An antibody Fv against a CENP-V/GFA domain-containing protein

The starting design was an antibody Fv modelled on a CENP-V/GFA domain-containing protein from Gammaproteobacteria, where it sat across a patch made mostly of loops. All structures here were computed rather than measured, as was every verdict on whether a mutation helped, hurt or left binding unchanged. Residues are numbered sequentially along each chain, not by an antibody scheme.

The target: MSETYELSCDCGHVTMTAKGEPKLSLFCHCGSCRQLYNADMLSATGWAHDNVELPDESKLFVHKMDGKDMTRYGCPRCGMTMYGVHKPGIPVIPHALFRKINGGELQDELKPTLHLFYRDRVVDVDDDLEKSQGGEAVGL

The starting design: VH: DVQLVESGGGLVQPGGSLRLSCTVSGIPVKYINLTWVRQAPGKGLEYIGYIRYSGTTYYADSVKGRFTISKDTSKNTVYLQMNSLRAEDTAVYYCARNFLIDLTIMLWGQGTLVTVSS VL: DIQMTQSPSTLSASVGDRVTITCQSSQNLKYAYELSWYQQKPGKAPKLLIYWASRLQSGVPSRFSGSGSGTEFTLTISSLQPDDFATYYCAGSDGSYILTFGQGTKLEIK

Predicted structure:
């Protein structure tokens, strides 16, 4: 019985809630994640839809990659990314939003457990986590 | 290559207990989600329970309170502890690896037979 | 918990036939990743055929396909082969971390 995480963008215009345990917590090195989030890797959690209360899409900017089932949503006022929807339709919330409500520290229960698509990495990460070369564990 | 091997099946009397093991090779058990599924002779597949990589467990109503799923990372093994066994628990028991993001079963073990009979 | 109802329970068909098995959920499955199909041959463990309602597992012949959304899903075999004699199960979840199997469809080759 579980944590409730109340998340917001920097300006407060967009809010959302996550509760309970995420489906997964990870680093993704695939080219699509790097392009969509404009980052060297994606650091994020994946959630069941029943465990999140997402903002109305009409309040958000929407960035959809051509030819991919991946969409990024954020605050149109301050520009902060709030979540994405990744194939096969999973809500994805960046670790940074959870750090923001916890003094910069990621909550123990949200810490990443593995790397996906490590063969596509542009940075080496020296940690003890499993470094999966592809996405087979998630059906990709 | 990942493999799942069930063991510990056998004959047990009604009201008895039995512990099944699912030994995992090729990946540390701390990185996988795993489902137990059973199949009574001549019958369909029945979900029993689920353990996430985090250790969180879920159970079908038919076994809740009688069955417990646990894991031992040092032995790379997931257990199904079955208590208060009934004749209706007679089945082949499979352990099965799920995707991380959903309950899709990507890999099945071979199964172990449990017979509950006087 | 959801219920998954397959039809028909038994199906007899000839080599080369197109066959369709349906699976109906007692609740709306809002998301494609909540539905999968399995094949089981006598004396063997099941194997995954289709996941996320329509995605074909690696190594599964292209004559198999899946479709549907909401409460109704189908598995289609476009040209039945002798190797397809088996029992087929759908399985669904409503986000509760409980997986429910359909009762199965036994496909018998005439």
């Amino acid at each position: 019985m579980s944590e409730t995480y109340e998340l917001s963008c920097d300006c407060g215009h967009v809010t959302m809630t996550a509760k309970g345990e995420p489906k997964l917590s990870l680093f993704c090195h695939c080219g699509s994640c790097r392009q969509l989030y404009n980052a060297d890797m994606l650091s994020a959690t994946g959630w069941a839809h029943d465990n999140v209360e997402l903002p109305d899409e009409s309040k958000l900017f929407v960035h959809k990659m051509d030819g991919k089932d991946m969409t990024r949503y954020g605050c149109p006022r301050c520009g902060m990314t709030m979540y994405g929807v990744h194939k096969p339709g999973i809500p994805v919330i960046p670790h940074a939003l959870f750090r923001k409500i916890n003094g910069g520290e990621l909550q123990d229960e949200l810490k990443p457990t593995l790397h996906l698509f490590y063969r596509d990495r542009v940075v080496d990460v020296d940690d003890d986590l499993e470094k999966s070369q592809g996405g087979e564990a998630v059906g990709l | 290559d990942v493999q799942l091997v069930e063991s510990g099946g056998g004959l047990v009397q009604p009201g008895g207990s039995l512990r099944l093991s699912c030994t995992v090779s090729g990946i540390p058990v701390k990185y996988i989600n795993l489902t137990w599924v059973r199949q009574a002779p001549g019958k369909g597949l029945e979900y029993i329970g689920y353990i996430r990589y985090s250790g969180t467990t879920y159970y079908a109503d038919s076994v809740k309170g009688r069955f417990t799923i646990s894991k031992d990372t040092s032995k790379n093994t997931v257990y199904l502890q079955m208590n208060s066994l009934r004749a209706e628990d007679t089945a082949v028991y499979y352990c099965a690896r799920n995707f991380l993001i959903d309950l899709t079963i990507m890999l099945w073990g071979q199964g172990t037979l449990v017979t509950v009979s006087s | 918990d959801i219920q998954m109802t397959q039809s028909p329970s038994t199906l007899s068909a000839s080599v080369g036939d197109r066959v369709t098995i349906t699976c109906q959920s007692s609740q709306n499955l809002k998301y494609a990743y909540e539905l999968s199909w399995y094949q089981q041959k006598p004396g063997k463990a099941p194997k995954l055929l289709i996941y996320w309602a329509s995605r074909l597992q690696s190594g599964v012949p292209s004559r198999f396909s899946g479709s549907g959304s909401g409460t109704e899903f189908t598995l289609t075999i476009s040209s039945l082969q002798p190797d397809d004699f088996a029992t087929y199960y759908c399985a669904g979840s409503d986000g509760s971390y409980i997986l429910t199997f359909g009762q199965g469809t036994k496909l018998e080759i005439k």

In the middle of the site, heavy-chain CDR-H3 laid Phe99, Leu100 and Ile101 against a largely nonpolar surface that included target Leu24, Pro88, Leu114 and Val138. CDR-H2 gathered polar side chains around target Glu21, and CDR-H1 rested on target Thr113 and Glu130. The light chain brought aromatic rings to target His49, the Lys87 to Ile90 stretch and the C-terminal tail. Each step was made on the best design so far, which we will call the template.

We began with light-chain Gly95 to Leu, in CDR-L3, where the glycine had no lasting contact with the target. The modelled interaction got weaker. The leucine did reach target Asp50, but a greasy side chain is a poor partner for a carboxylate, and the loop may also have missed the flexibility of glycine.

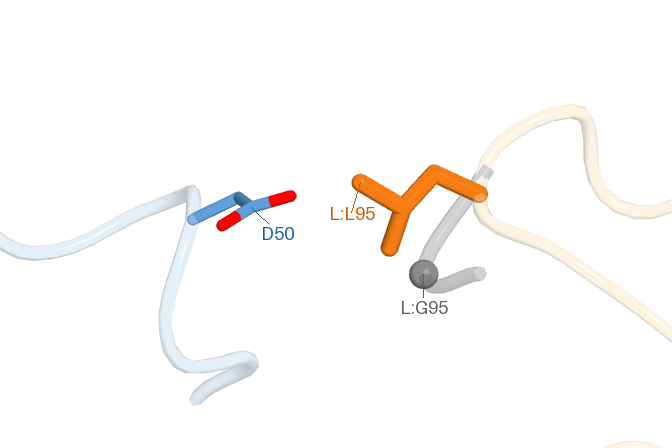
Light-chain Gly95 to Leu near target Asp50, with the old side chain in gray, the new one in orange and the target in blue. Each close-up shows one of several predicted models, with close polar atoms joined by dashes; the text goes by what most predictions agree on, which may be fewer bonds.

The second step combined heavy-chain Thr56 to Pro and Leu100 to Val. Thr56 had hydrogen-bonded to target Glu21, while Leu100 had packed against target Leu24, Leu114, Ala137 and Val138 and made a backbone hydrogen bond with Ala137. By the model, this design was far less likely to bind, and it could not be placed reliably. Proline has no hydroxyl to offer and valine has a shorter reach than leucine, so either could have been responsible.

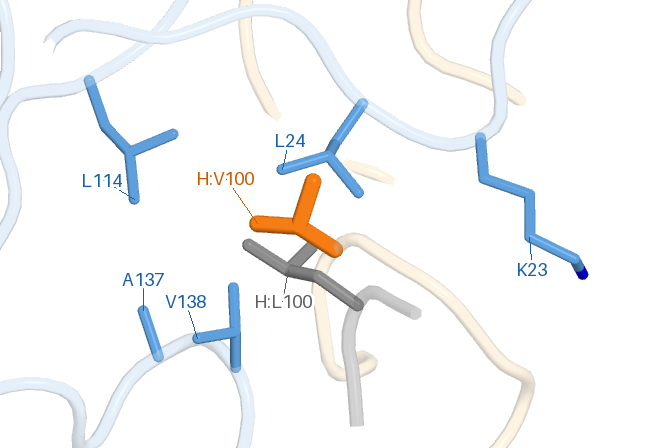
Heavy-chain Leu100 to Val, with target Lys23, Leu24, Leu114, Ala137 and Val138.

Next came heavy-chain Arg97 to Phe, at the base of CDR-H3, where the arginine only grazed target Ala137. Predicted binding became much weaker, with no dependable pose. So slight a contact does not explain that loss; perhaps the arginine supported the shape of the loop.

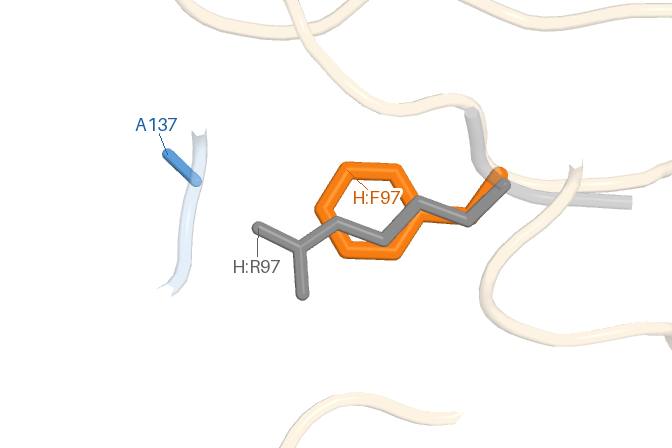
Heavy-chain Arg97 to Phe, with target Ala137.

In the fourth step we had heavy-chain Ile101 to Lys. The isoleucine had nestled against target Leu24, Pro88 and Val138, its backbone hydrogen-bonded to target Lys23. The design came out far less likely to bind in the model, and its position on the target was uncertain. The likely cost was pushing a charge into a hydrophobic patch, with a target lysine already nearby.

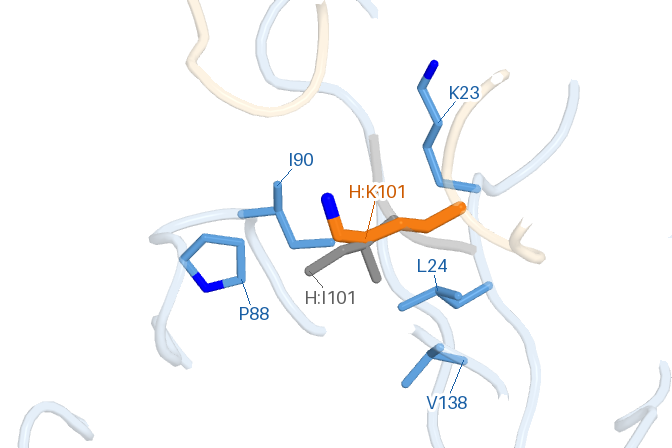
Heavy-chain Ile101 to Lys, among target Lys23, Leu24, Pro88, Ile90 and Val138.

Then came heavy-chain Pro28 to Lys, in CDR-H1, where the proline had no persistent partner on the target. The modelled interaction got stronger, and this became the template. The lysine made no persistent contact either, so the contacts leave the gain unexplained. Removing proline may have relaxed the loop, or a positive charge may have suited the acidic region around target Asp128 and Glu130.

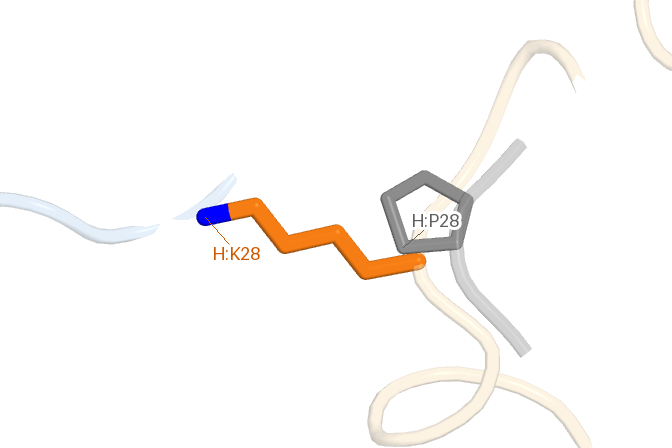
Heavy-chain Pro28 to Lys, with no target residue close enough to be drawn.

The sixth step paired heavy-chain Met106 to Asn with light-chain Trp52 to Tyr. The methionine had only brushed target Glu136, whereas the tryptophan, in CDR-L2, had spread over target Lys87, Pro88, Val138, Gly139 and Leu140. Together they made the modelled interaction far weaker, and no trustworthy complex emerged. A smaller ring may have covered that surface poorly, though the asparagine could also have disturbed CDR-H3.

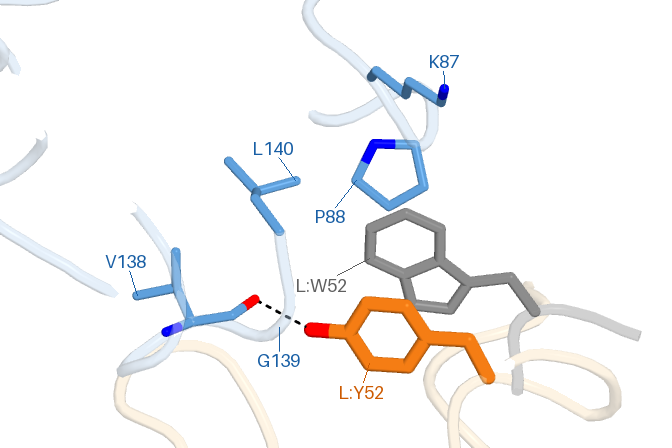
Light-chain Trp52 to Tyr, with target Lys87, Pro88, Val138, Gly139 and Leu140.

Two light-chain mutations followed, Lys30 to Arg in CDR-L1 and Gln57 to Arg in CDR-L2. Lys30 had been in marginal contact with target Asp50, and Gln57 had no regular contact. The model rated the pair more likely to bind, and both joined Lys28 in the template. Arg57 formed a salt bridge with target Glu136, heavy-chain Met106 now packed against that same glutamate, and Arg30 still only skimmed Asp50. The new charge pair is a plausible explanation, but neither arginine was tested alone.

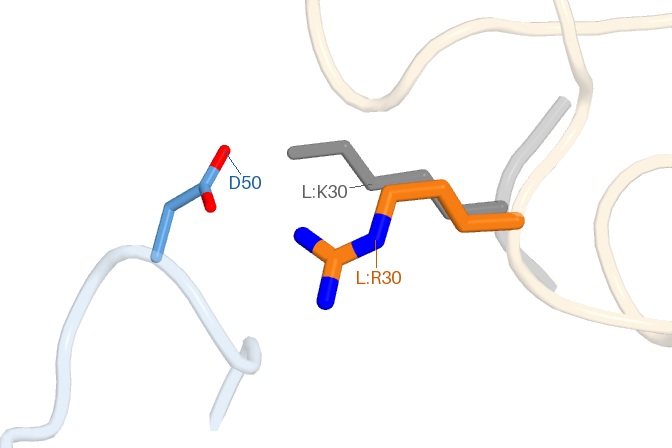
Light-chain Lys30 to Arg, with target Asp50.

The eighth step changed a tyrosine on each chain: heavy-chain Tyr31 to Arg and light-chain Tyr31 to Leu. In the template, the first lay against target Thr113 and the second against target His49. The modelled interaction weakened sharply. The arginine packed on target Glu130, while the leucine made only glancing contact with target His49, Pro88 and Gly89. Elsewhere, heavy-chain Leu100 lost target Leu24, and light-chain Tyr33 lost target Ile90. The pair seems to have loosened the fit beyond its own positions, and we cannot divide the blame.

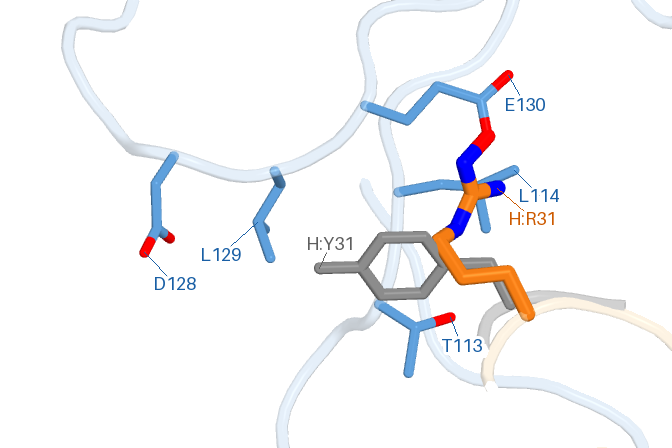
Heavy-chain Tyr31 to Arg, with target Thr113, Leu114, Asp128, Leu129 and Glu130.

Next we had heavy-chain Phe99 to His with light-chain Trp52 to Val. Phe99 had rested on target Val138 and Gly139, and Trp52 on target Lys87, Pro88, Gly139 and Leu140. Binding became far less likely by the model, which found no convincing placement. Both mutations took hydrophobic surface away from the target's tail, which probably mattered, although their effects could not be separated.

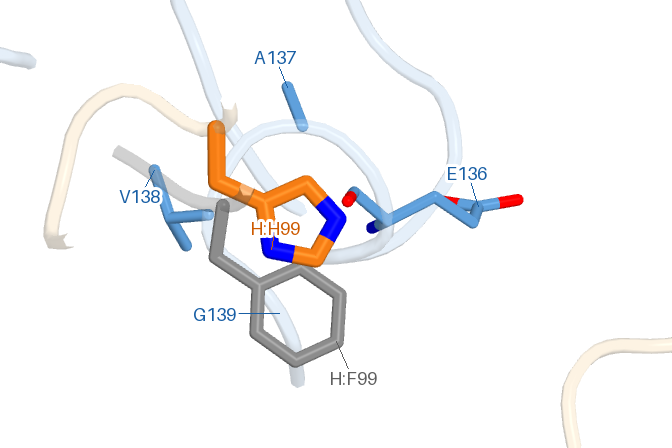
Heavy-chain Phe99 to His, with target Glu136, Ala137, Val138 and Gly139.

The tenth step was heavy-chain Phe99 to Thr on its own, again replacing the ring that covered target Val138 and Gly139. The computed interaction got weaker. Threonine kept Val138 but lost Gly139. Heavy-chain Tyr31 gained contact with target Glu130, but heavy-chain Tyr53 came away from target Leu24 and heavy-chain Met106 from target Glu136. A broad nonpolar ring appears to suit this spot, consistent with the histidine result, perhaps because it can lie flat on the backbone exposed at a glycine.

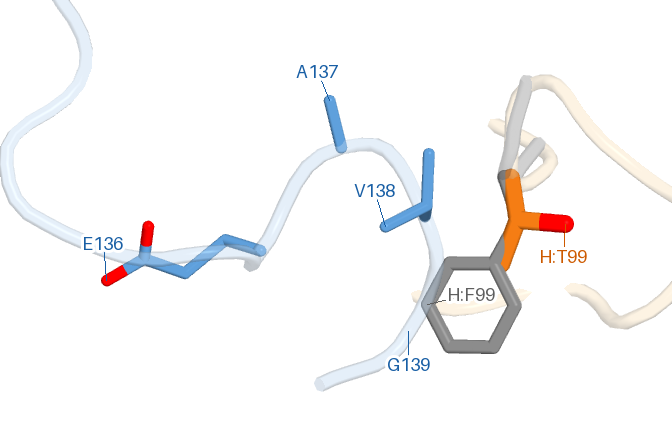
Heavy-chain Phe99 to Thr, with target Glu136, Ala137, Val138 and Gly139.

Then came light-chain Tyr33 to Gly, in CDR-L1, where the ring had leaned on target Pro88 and Ile90. The model made this design less likely to bind. Glycine held no lasting contact, so the simplest reading is that useful hydrophobic packing had been removed.

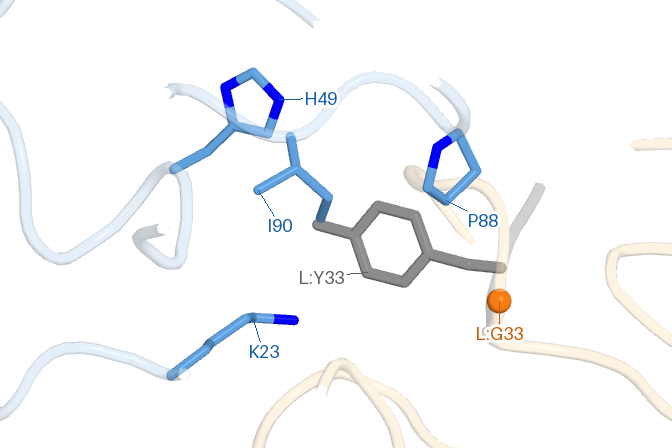
Light-chain Tyr33 to Gly, with target Lys23, His49, Pro88 and Ile90.

The twelfth step was light-chain Arg55 to Tyr, in CDR-L2. The arginine had sat near target Lys87, one positive charge beside another. The result was a weaker modelled interaction. Tyrosine removed the like-charge pairing and packed against Lys87, so the local contacts do not account for the loss. Possibly the arginine's charge was useful over a longer range, on a target rich in acidic residues.

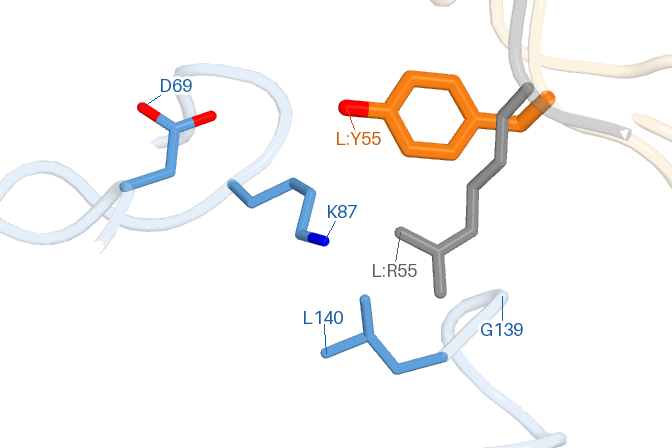
Light-chain Arg55 to Tyr, with target Asp69, Lys87, Gly139 and Leu140.

Heavy-chain Ser54 to Arg and Met106 to Lys were then made together. The serine had hydrogen-bonded to target Glu21, and the methionine had packed against target Glu136. Predicted binding was far weaker, and the pose could not be trusted. Both mutations put a positive charge near a glutamate, but that was not enough. Arginine may have been too long for the serine's place, or lysine may have unsettled the base of CDR-H3.

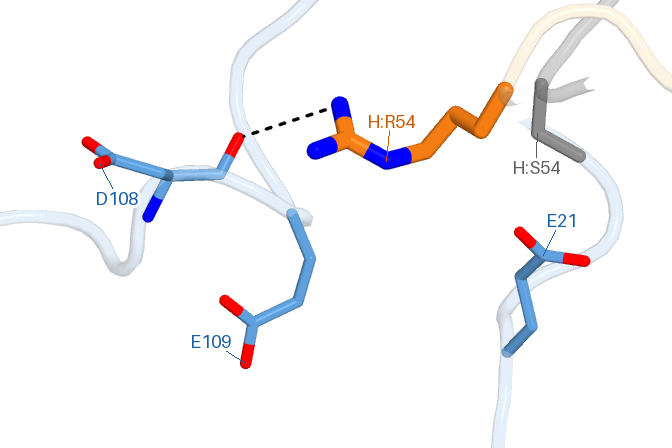
Heavy-chain Ser54 to Arg, with target Glu21, Asp108 and Glu109.

The fourteenth step was heavy-chain Tyr31 to Ala, removing the ring that lay against target Thr113. The modelled interaction strengthened, and the mutation was kept. Alanine packed against target Leu114 and Glu130. Heavy-chain Lys28 now hydrogen-bonded to the backbone of target Asp128 and, through its own backbone, to target Glu130, while heavy-chain Tyr53 gained a hydrogen bond to the backbone of target Pro22. A small side chain probably let CDR-H1 settle closer, which the long arginine tried earlier would not have allowed.

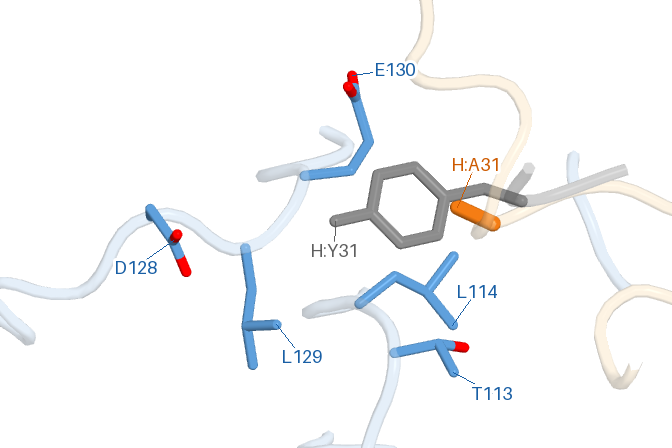
Heavy-chain Tyr31 to Ala, with target Thr113, Leu114, Asp128, Leu129 and Glu130.

That design was the best overall, carrying heavy-chain Pro28 to Lys and Tyr31 to Ala, and light-chain Lys30 to Arg and Gln57 to Arg. By the model it was far more likely to bind than the start, and its interface was predicted with confidence. In it, light-chain Arg30 also formed a salt bridge with target Asp50.

The final design: VH: DVQLVESGGGLVQPGGSLRLSCTVSGIKVKAINLTWVRQAPGKGLEYIGYIRYSGTTYYADSVKGRFTISKDTSKNTVYLQMNSLRAEDTAVYYCARNFLIDLTIMLWGQGTLVTVSS VL: DIQMTQSPSTLSASVGDRVTITCQSSQNLRYAYELSWYQQKPGKAPKLLIYWASRLRSGVPSRFSGSGSGTEFTLTISSLQPDDFATYYCAGSDGSYILTFGQGTKLEIK

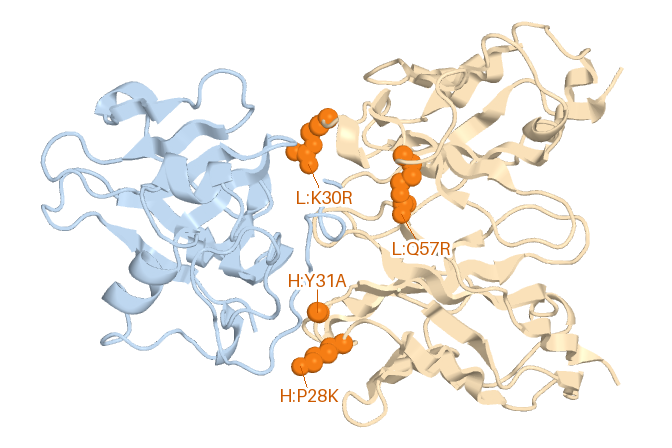
The whole final complex, with the target in pale blue, the binder in pale orange and the side chains that differ from the start as orange spheres.

So what does this target want? The predictions favor a hydrophobic center, with heavy-chain Phe99, Leu100 and Ile101 against target Leu24, Leu114 and Val138, flanked by light-chain Tyr33 on target Pro88 and light-chain Trp52 on the tail. They favor keeping heavy-chain Arg52, Ser54 and Thr56 as polar partners for target Glu21. At the rim, they favor a small residue at heavy-chain position 31, lysine at heavy-chain 28, and light-chain arginines at 30 and 57 facing target Asp50 and Glu136. Support for Leu100, Trp52, Ser54, Thr56 and those two arginines came only from paired mutations, and Arg52 was never varied.

The predictions argue against putting charge into the hydrophobic center, shrinking the rings at heavy-chain 99 or light-chain 33, or placing leucine at light-chain 95. They also counsel caution with heavy-chain Arg97, light-chain Arg55 and possibly heavy-chain Met106, which appeared to matter more than their contacts suggested.